A lysine near the target's C-terminus was the most distinctive residue of the site: three acidic side chains of the starting antibody converged on it. The target was a winged helix-turn-helix domain-containing protein from Candidatus Bathyarchaeota, or possibly one domain of it. The binder was an antibody Fv, with its heavy chain (HC) and light chain (LC) each numbered sequentially. Residues without a chain label belong to the target. All structures and binding outcomes described here were predicted computationally, and none was measured.

Target sequence: MSLQEYLKEKLWPILVKTVHASVMYPNHKAYTRETILQEKSDITASELANRLNMSLGEALVILHELEEERKSPA

Starting design: VH: EVQLVESGGGLVQPGGSLRLSCAASGFEISSYEMHWVRQATGKGLEWVSGISTSGNIWYPDSVKGRFTISRENAKNSLYLQMNSLRAGDTAVYYCAREGTVLSKANDGMDVWGQGTTVTVSS VL: DIQMTQSPSTLSASVGDRVTITCRASQSVLNYLAWYQQKPGKAPKLLIYKATSLQSGVPSRFSGSGSGTEFTLTISSLQPDDFATYYCKQDNGPITFGQGTKVEIK

Structure prediction before any mutation:
């Protein structure tokens, strides 16, 4: 297992847990879902992080979760 | 070389079952969304199942309750268990990968297998 | 579920022609739309993703436009290799494909 593979498999769950503990996470996610993605559906994690003044890690988690929710059946 | 290879197609009677396999090489399926897409002879493409990198599973109503997608990351393989098969399930079945916001790949299905043929005939 | 309707269903064209295929969604798919090319006996090939972005290795004569509910695939100068069936696919919810547009030699 490469270092990069280890970081992805072991560190991603830790990042998710840390992001979910953030007080602003529910508000950031809701605003991203309801406003930002409706205006610019191809926004990058860097752009989102800058726009809402959050870490790149929080932006990645939010975009990943919203991507999976978007694909779920109604 | 990035490649997907389907197998397990064949002739089956209505009400029967069949399990399709899709072996991936050159990439890890755990890093991509994986999908099954079918095509009846002379007809268009129809999406029939997907599984996310997080293990979320998606089906259209036409196959929900009858088809089950799964993956085995240790074997780098995707599966489709098809139960209660009907004549309308006759098609070529493709597996395809799709990039996510976490991968460097694009939002489209950029790699497809060659397909495996399922024929449901009474 | 979002229905995707392509037009025309069949198109006859000559080499060198500008070809336009449209895809209409029953409700907004934002830019979550892709175009695929399929030749007989082969798997589909991705041409355009996110409505307008050209996939690597795809000739620049292919372009995509549109957002929301109406999308267009354009081939600026049709080549012999471009006689095929084209599908749009939306990914704003459960995936659905258009019914396909067959581009035939005139």
């Amino acid at each position: 297992m490469s270092l990069q593979e280890y970081l992805k498999e072991k560190l991603w769950p830790i990042l998710v847990k840390t992001v979910h503990a953030s007080v602003m996470y529910p508000n950031h996610k809701a605003y991203t879902r309801e406003t930002i993605l409706q205006e610019k559906s191809d926004i990058t994690a860097s752009e989102l992080a800058n726009r809402l003044n959050m870490s790149l890690g929080e932006a990645l988690v939010i975009l990943h979760e919203l991507e999976e929710e978007r694909k779920s059946p109604a | 070389e990035v490649q997907l290879v389907e197998s397990g197609g064949g002739l089956v009677q209505p009400g029967g079952s069949l399990r399709l396999s899709c072996a991936a090489s050159g990439f890890e399926i755990s890093s991509y969304e994986m999908h099954w897409v079918r095509q009846a002879t002379g007809k268009g493409l129809e999406w029939v199942s997907g599984i996310s990198t997080s293990g979320n599973i998606w089906y259209p109503d036409s196959v929900k309750g009858r088809f089950t997608i799964s993956r085995e990351n240790a074997k780098n393989s995707l599966y489709l268990q098809m139960n209660s098969l009907r004549a309308g399930d006759t098609a070529v079945y493709y597996c395809a990968r799709e990039g996510t916001v976490l991968s460097k790949a694009n939002d489209g299905m950029d790699v497809w297998g060659q397909g495996t043929t399922v024929t449901v005939s009474s | 579920d979002i229905q995707m309707t392509q037009s025309p269903s069949t198109l006859s064209a000559s080499v060198g022609d500008r070809v336009t295929i449209t895809c209409r969604a029953s409700q907004s798919v934002l830019n979550y739309l892709a175009w695929y090319q399929q030749k007989p006996g082969k798997a589909p090939k991705l041409l355009i993703y996110k409505a307008t972005s050209l996939q690597s290795g795809v000739p620049s004569r292919f372009s995509g436009s549109g957002s929301g509910t109406e999308f267009t695939l354009t081939i600026s100068s049709l080549q012999p290799d471009d006689f095929a069936t084209y599908y749009c696919k939306q990914d704003n919810g459960p995936i659905t494909f258009g019914q396909g547009t067959k581009v035939e030699i005139k």

That lysine, Lys71, formed salt bridges with HC Glu33, HC Glu98 and LC Asp91. Polar residues of CDR-H2 surrounded Glu68, CDR-H3 laid two nonpolar side chains against the target's helices, and CDR-L1 met the loop at Ser41. Each variant was built on the best design so far, called the baseline, and compared with it.

## Variant 1: three loops

With HC p.Ser31Ile/p.Ser103Thr and LC p.Asn31Ser in place, the antibody was predicted to bind better, and it became the baseline. In CDR-H1, HC Ile31 rested against Lys8, where serine had made no steady contact; a lysine's methylene chain can serve as a nonpolar surface. LC Ser31 kept the hydrogen bond to Ser41 and added another through its backbone.

HC Thr103 had no lasting partner, but elsewhere in CDR-H3, HC Asn106 gained a hydrogen bond to Glu67, HC Asp107 gained salt bridges to Arg70 and Lys71, and HC Val101 lost its packing against Glu67. No single mutation could be credited.

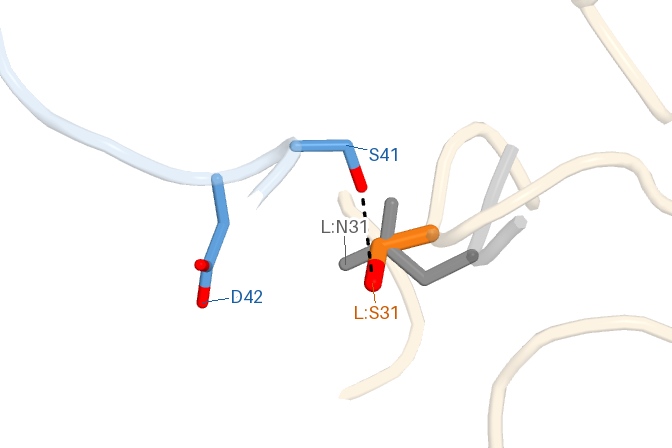
LC p.Asn31Ser beside Ser41 and Asp42, with the old side chain gray, the new one orange and target residues blue. Only one of the repeated predictions is pictured each time, with dashes for its possible hydrogen bonds; only those that persist from model to model count as bonds in the text.

## Variant 2: HC 52 and LC 92

The HC p.Ser52Ala and LC p.Asn92Glu variant was expected to bind far less tightly than the baseline. HC Ser52 had hydrogen-bonded to Glu68, which an alanine side chain cannot do, and LC Asn92 had lain against Arg70. Glutamate might have seemed a natural partner for that arginine, but the complex could not be modelled reliably, and neither mutation's share was clear.

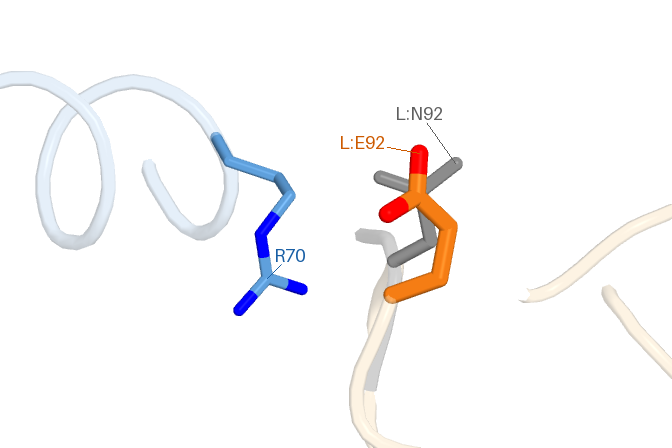
LC p.Asn92Glu beside Arg70.

## Variant 3: both CDR3 loops

The HC p.Leu102Thr/p.Asp107Ile and LC p.Gly93Tyr variant probably bound much worse, according to the prediction. Threonine shortened a side chain that had covered Trp12, Leu60 and His64. Isoleucine removed the charge that paired with Arg70 and Lys71, and tyrosine added bulk where glycine had made a main-chain hydrogen bond with Arg70. Any of these could have mattered, and no dependable binding geometry emerged.

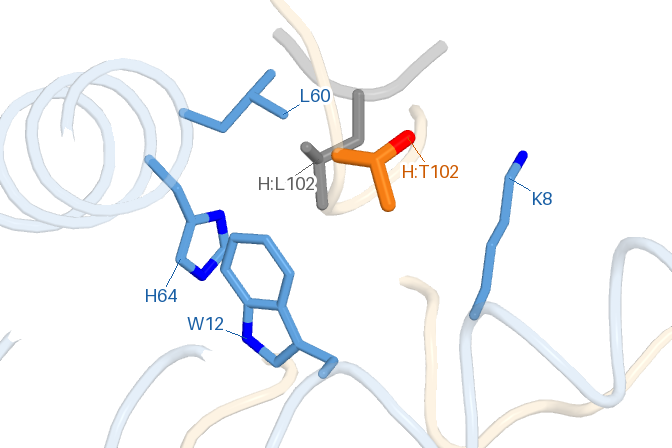
HC p.Leu102Thr with Lys8, Trp12, Leu60 and His64.

## Variant 4: HC 100 and LC 93

With HC p.Thr100Lys and LC p.Gly93Gln, the modelled grip loosened sharply, leaving the antibody's placement uncertain. HC Thr100 had only grazed Glu67. Both variants that replaced LC Gly93 fared badly, perhaps because CDR-L3 needed glycine's small size or backbone freedom, although neither changed it alone.

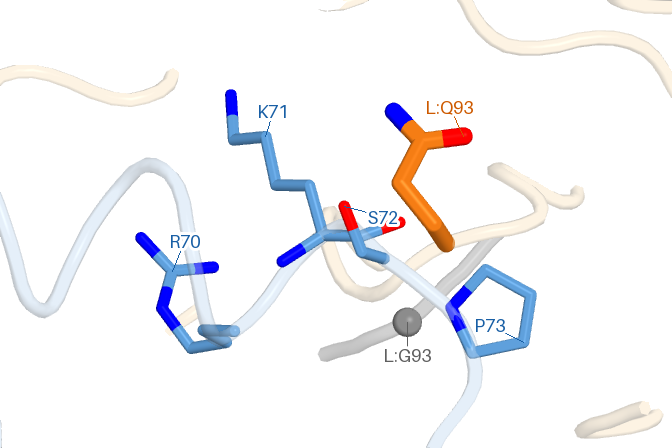
LC p.Gly93Gln, superimposed on the earlier design's pose, with Arg70, Lys71, Ser72 and Pro73.

## Variant 5: HC 58

For HC p.Trp58Arg, the computed call was improved binding, and the mutation was carried forward. Tryptophan had simply leaned on Lys71. Arginine kept that contact, reached Ser72 and hydrogen-bonded to the Lys71 backbone. Its long stem and hydrogen-donating tip plausibly suited the end of a helix, where carbonyl groups are exposed.

Packing around Glu68 passed from HC Ser52 to HC Ser54, HC Asn56 settled against Ser72, and HC Val101 regained its packing with Glu67. The gain came despite LC Asn92 and LC Gly93 losing their contacts with Arg70.

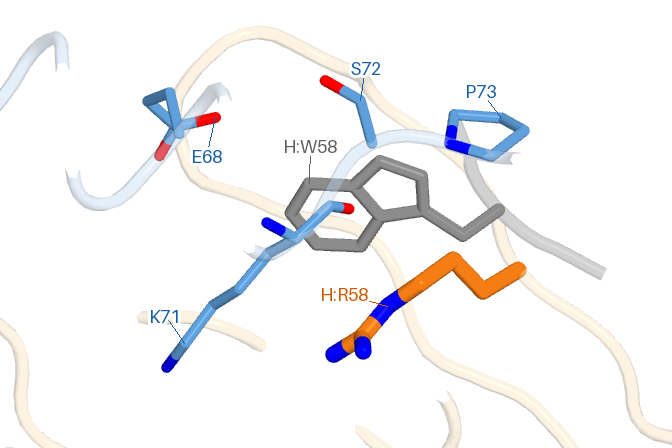
HC p.Trp58Arg with Glu68, Lys71, Ser72 and Pro73.

## Variant 6: HC 102

When the binder took on HC p.Leu102Ile, its predicted engagement was impaired. Leucine had spanned Trp12, Leu60 and His64, whereas isoleucine touched Lys8 and Trp12, and neighbouring HC Val101 lost its packing against Glu67. Because the two residues are isomers, shape was the likely cause: branching nearer the backbone seemed to forfeit the reach to Leu60 and His64.

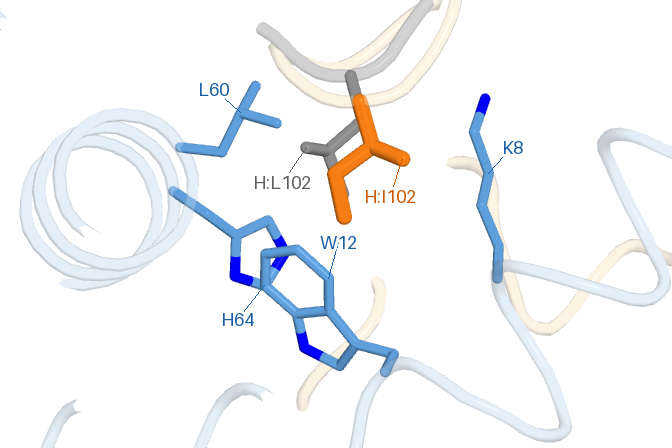
HC p.Leu102Ile among Lys8, Trp12, Leu60 and His64.

## Variant 7: HC 57, 58 and 98

With HC p.Ile57Thr/p.Arg58Tyr/p.Glu98Leu in place, predicted binding was far worse, and no trustworthy arrangement was found. HC Ile57 had merely brushed Pro73, but the other mutations replaced two partners of Lys71, one bonded to its backbone and one paired with its charge. Leucine may have been a poor neighbour for an ammonium group, though its effect was not isolated.

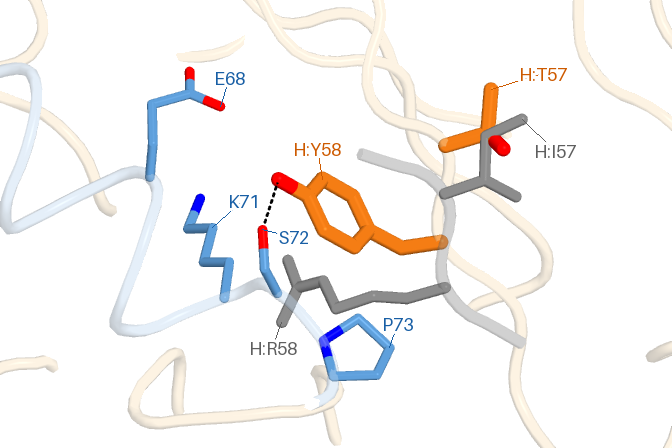
HC p.Ile57Thr/p.Arg58Tyr with Glu68, Lys71, Ser72 and Pro73.

## Variant 8: HC 54 and CDR-L1

The HC p.Ser54Ala and LC p.Leu30Val/p.Tyr32Met variant was expected to bind much less tightly than the baseline. Alanine removed a hydroxyl that had bonded to Glu68. LC Leu30 had touched Ser41, and the LC Tyr32 ring had lain against both Ser41 and Arg70. The new contacts could not be assigned with confidence, but two separate patches may have been weakened at once.

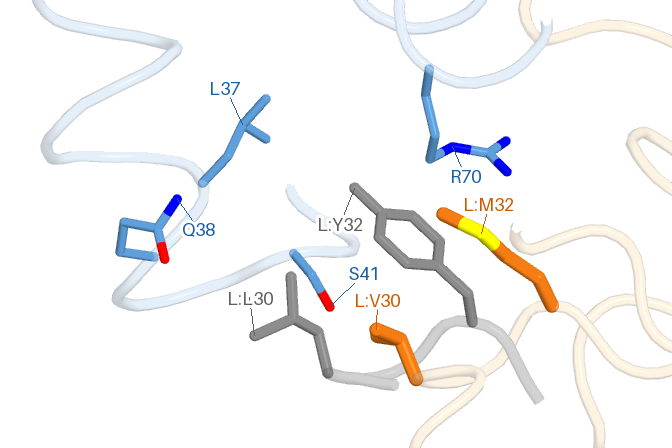
LC p.Leu30Val/p.Tyr32Met with Leu37, Gln38, Ser41 and Arg70.

## Variant 9: HC 58 and 98

The HC p.Arg58Gln/p.Glu98Gln variant bound about equally in the prediction, and the baseline was retained. HC Gln58 reproduced arginine's packing against Lys71 and the bond to its backbone, though not the Ser72 contact. HC Gln98 gave up the salt bridge and scarcely reached Lys71, while HC Ser52 came into contact with it. This suggested that hydrogen donation mattered more than charge at HC 58, and that one bridge could be spared, at least when a nearby positive charge left with it.

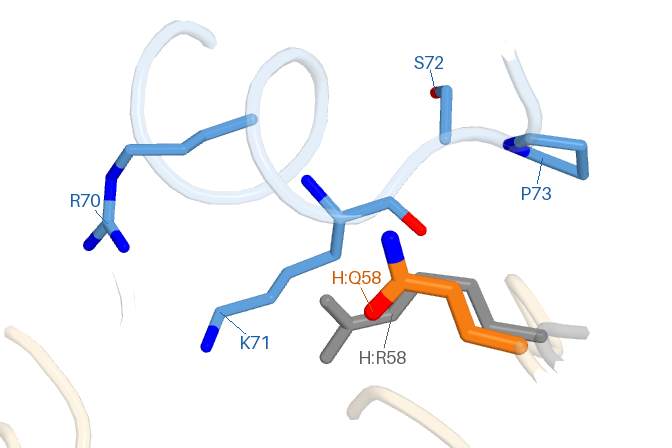
HC p.Arg58Gln with Arg70, Lys71, Ser72 and Pro73.

## Variant 10: HC 56 and 58

The computed grip of the HC p.Asn56Asp/p.Arg58Glu variant loosened. HC Asn56 had hydrogen-bonded to Ser72 and to both the side chain and backbone of Glu68. Aspartate lost those bonds and put a negative charge beside Glu68, while HC Glu58 touched Ser72 but no longer held Lys71. Carboxylates ordinarily cannot donate hydrogen bonds, which probably made them ill-suited to this oxygen-rich surface.

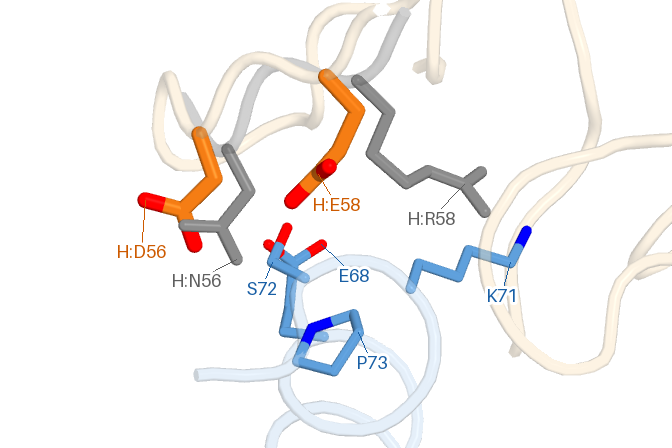
HC p.Asn56Asp/p.Arg58Glu with Glu68, Lys71, Ser72 and Pro73.

## Variant 11: a ring at HC 101

For HC p.Val101Phe, the prediction was weaker binding than the baseline. Valine had fitted against Leu63, His64 and Glu67. Phenylalanine kept the backbone hydrogen bond to Glu67 but lay against Ala45, Leu60 and Leu63, and HC Leu102 lost Leu60 and His64. The ring apparently found room at its neighbour's expense.

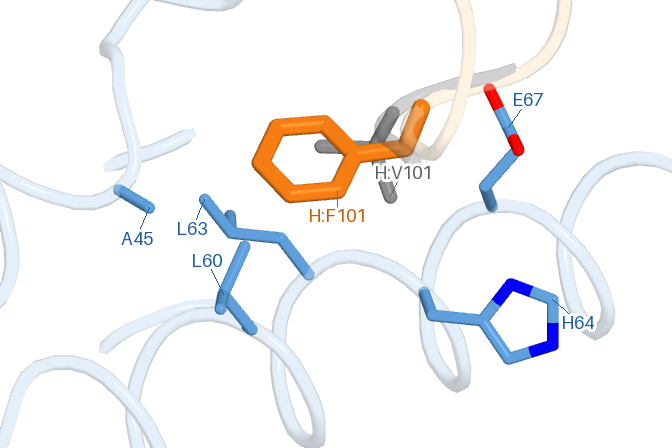
HC p.Val101Phe with Ala45, Leu60, Leu63, His64 and Glu67.

## Variant 12: HC 31 and LC 91

When the binder took on HC p.Ile31Leu and LC p.Asp91Ser, its modelled engagement was preserved; neither mutation was kept. Leucine met Lys8 as isoleucine had. LC Ser91 lost the salt bridge to Lys71 but retained its backbone hydrogen bond to Arg70. Again Lys71 seemed able to spare one acidic partner while the others remained.

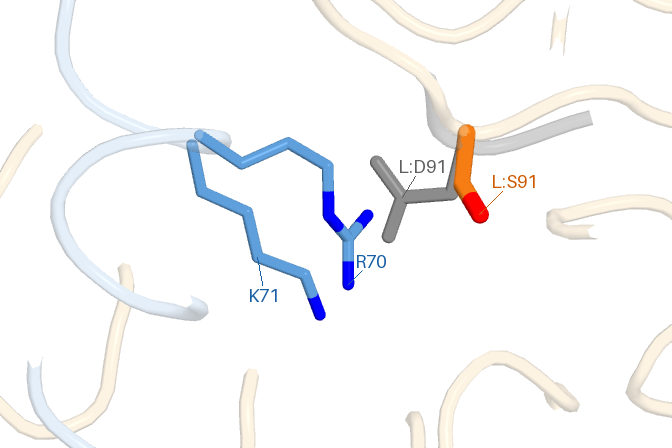
LC p.Asp91Ser beside Arg70 and Lys71.

## Variant 13: proline at HC 101

The HC p.Val101Pro variant was expected to bind far less tightly than the baseline. Proline still touched Leu63, His64 and Glu67, but it has no amide hydrogen, and the backbone bond to Glu67 disappeared. Glu67 also lost its bond to HC Asn106 and now lay near the like charge of HC Glu98. Since the packing survived, the penalty probably came from a poorly satisfied carboxylate, perhaps compounded by strain in the loop.

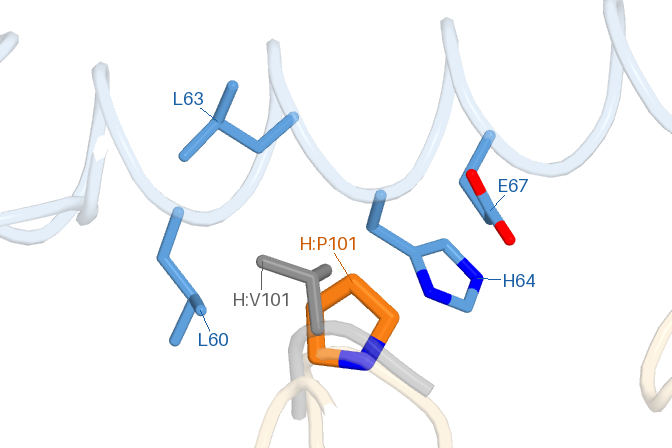
HC p.Val101Pro with Leu60, Leu63, His64 and Glu67.

## Variant 14: HC 54

The HC p.Ser54Tyr variant probably bound worse, judging by the prediction. Tyrosine hydrogen-bonded to Trp12 and spread across Trp12, His64 and Glu68. However, serine's hydrogen bond to Glu68 vanished, and HC Leu102 parted from Leu60. A broader footprint apparently did not compensate for moving the hydroxyl away from the carboxylate.

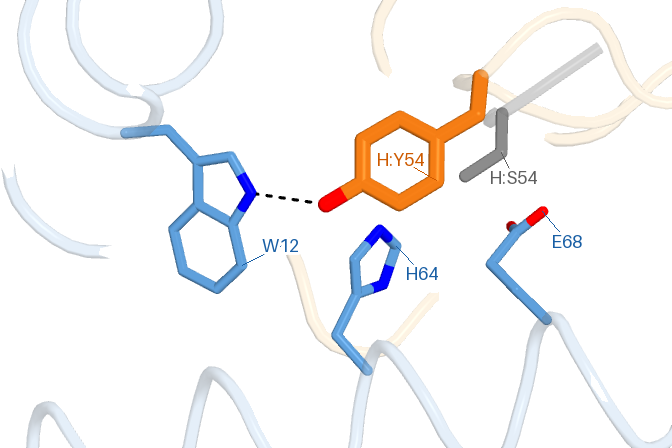
HC p.Ser54Tyr with Trp12, His64 and Glu68.

## Variant 15: HC 104 and LC 94

With HC p.Lys104Asp and LC p.Pro94Leu, the predicted grip tightened, and both mutations entered the baseline. LC Pro94 had touched Pro73 in the starting design, but by this stage neither position made steady contact, before or after mutation. The contacts did not explain the gain; altered loop conformation or overall charge remained conjecture.

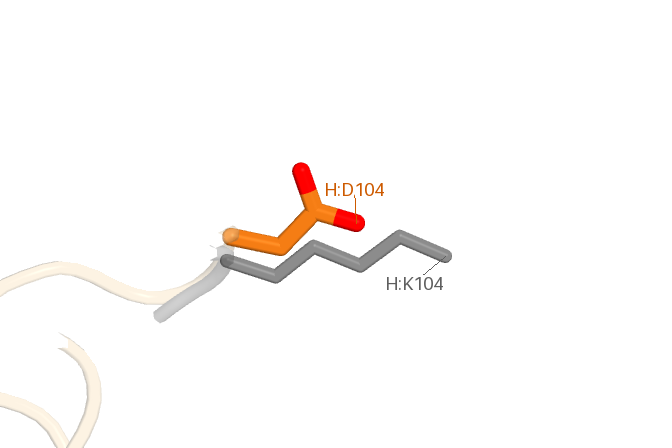
HC p.Lys104Asp, with no target residue near enough to be drawn.

## Variant 16: HC 56 and 101

For HC p.Asn56Val/p.Val101Ile, the computed call was weakened binding. HC Ile101 kept all of valine's contacts, whereas HC Val56 rested on Ser72 without asparagine's hydrogen bonds to it or to Glu68. HC Ser30 and HC Ile31 also lost hold of Lys8, and HC Ser54 lost its packing against Glu68. The missing amide was the likelier cause, though isoleucine's extra bulk could have contributed.

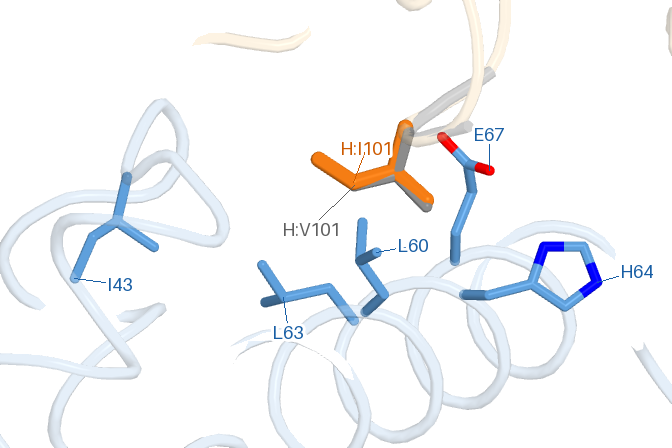
HC p.Val101Ile with Ile43, Leu60, Leu63, His64 and Glu67.

## Variant 17: HC 56 and LC 32

When the binder took on HC p.Asn56Ser and LC p.Tyr32Phe, its expected engagement was impaired. LC Phe32 preserved the ring's contacts with Ser41 and Arg70. HC Ser56 still bonded to Ser72 but no longer to Glu68, perhaps being too short to bridge them. HC Ser30 lost its backbone bond to Lys8, and, as with every replacement of HC Asn56, HC Ser54 ceased to nestle against Glu68.

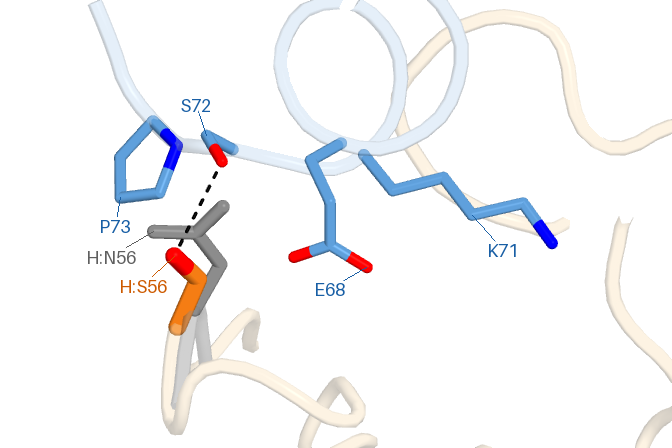
HC p.Asn56Ser with Glu68, Lys71, Ser72 and Pro73.

## The resulting design

The best design was variant 15, which carried HC p.Ser31Ile/p.Trp58Arg/p.Ser103Thr/p.Lys104Asp and LC p.Asn31Ser/p.Pro94Leu. It was predicted to bind far better than the start, with moderate confidence in the modelled interface.

Final design: VH: EVQLVESGGGLVQPGGSLRLSCAASGFEISIYEMHWVRQATGKGLEWVSGISTSGNIRYPDSVKGRFTISRENAKNSLYLQMNSLRAGDTAVYYCAREGTVLTDANDGMDVWGQGTTVTVSS VL: DIQMTQSPSTLSASVGDRVTITCRASQSVLSYLAWYQQKPGKAPKLLIYKATSLQSGVPSRFSGSGSGTEFTLTISSLQPDDFATYYCKQDNGLITFGQGTKVEIK

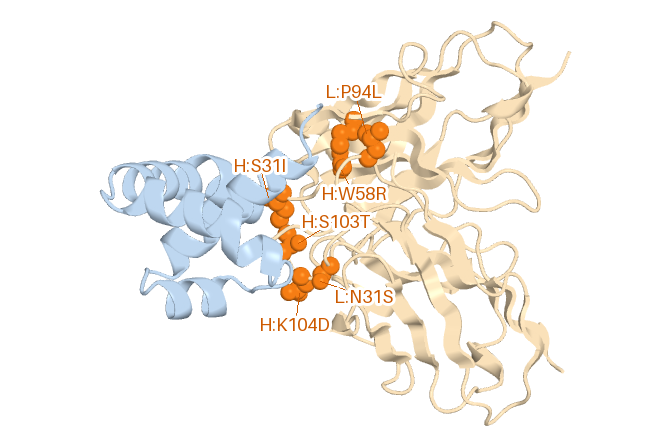
The whole final complex, with the target pale blue, the binder pale orange and side chains that differ from the start shown as orange spheres.

## What the target favored

The predictions favored compact hydrogen-bond donors around Glu68: HC Ser52, HC Thr53, HC Ser54 and HC Asn56. Every variant that altered this group fared worse, although only HC 54 was changed alone. On the adjoining helical surface they favored precise aliphatic shapes, with HC Val101 offering its backbone amide to Glu67 and HC Leu102 spanning Trp12, Leu60 and His64.

Around Arg70 and Lys71 they favored an acidic cluster of HC Glu33, HC Glu98, HC Asp107 and LC Asp91, from which HC Glu98 or LC Asp91 could be dropped in the combinations tried. HC 58 suited a long polar donor such as arginine or glutamine, though the bond to the Lys71 backbone was absent from the final model. At the edges, the better designs placed an aliphatic HC 31 against Lys8, and LC Ser31 and an aromatic LC 32 against Ser41.

Single mutations argued against proline or phenylalanine at HC 101, isoleucine at HC 102 and tyrosine at HC 54. Combined mutations argued more tentatively against acids at HC 56 and 58 and against replacing LC Gly93. Above all, the predictions favored keeping Glu67 and Glu68 supplied with hydrogen bonds while leaving the neighbouring nonpolar fit intact.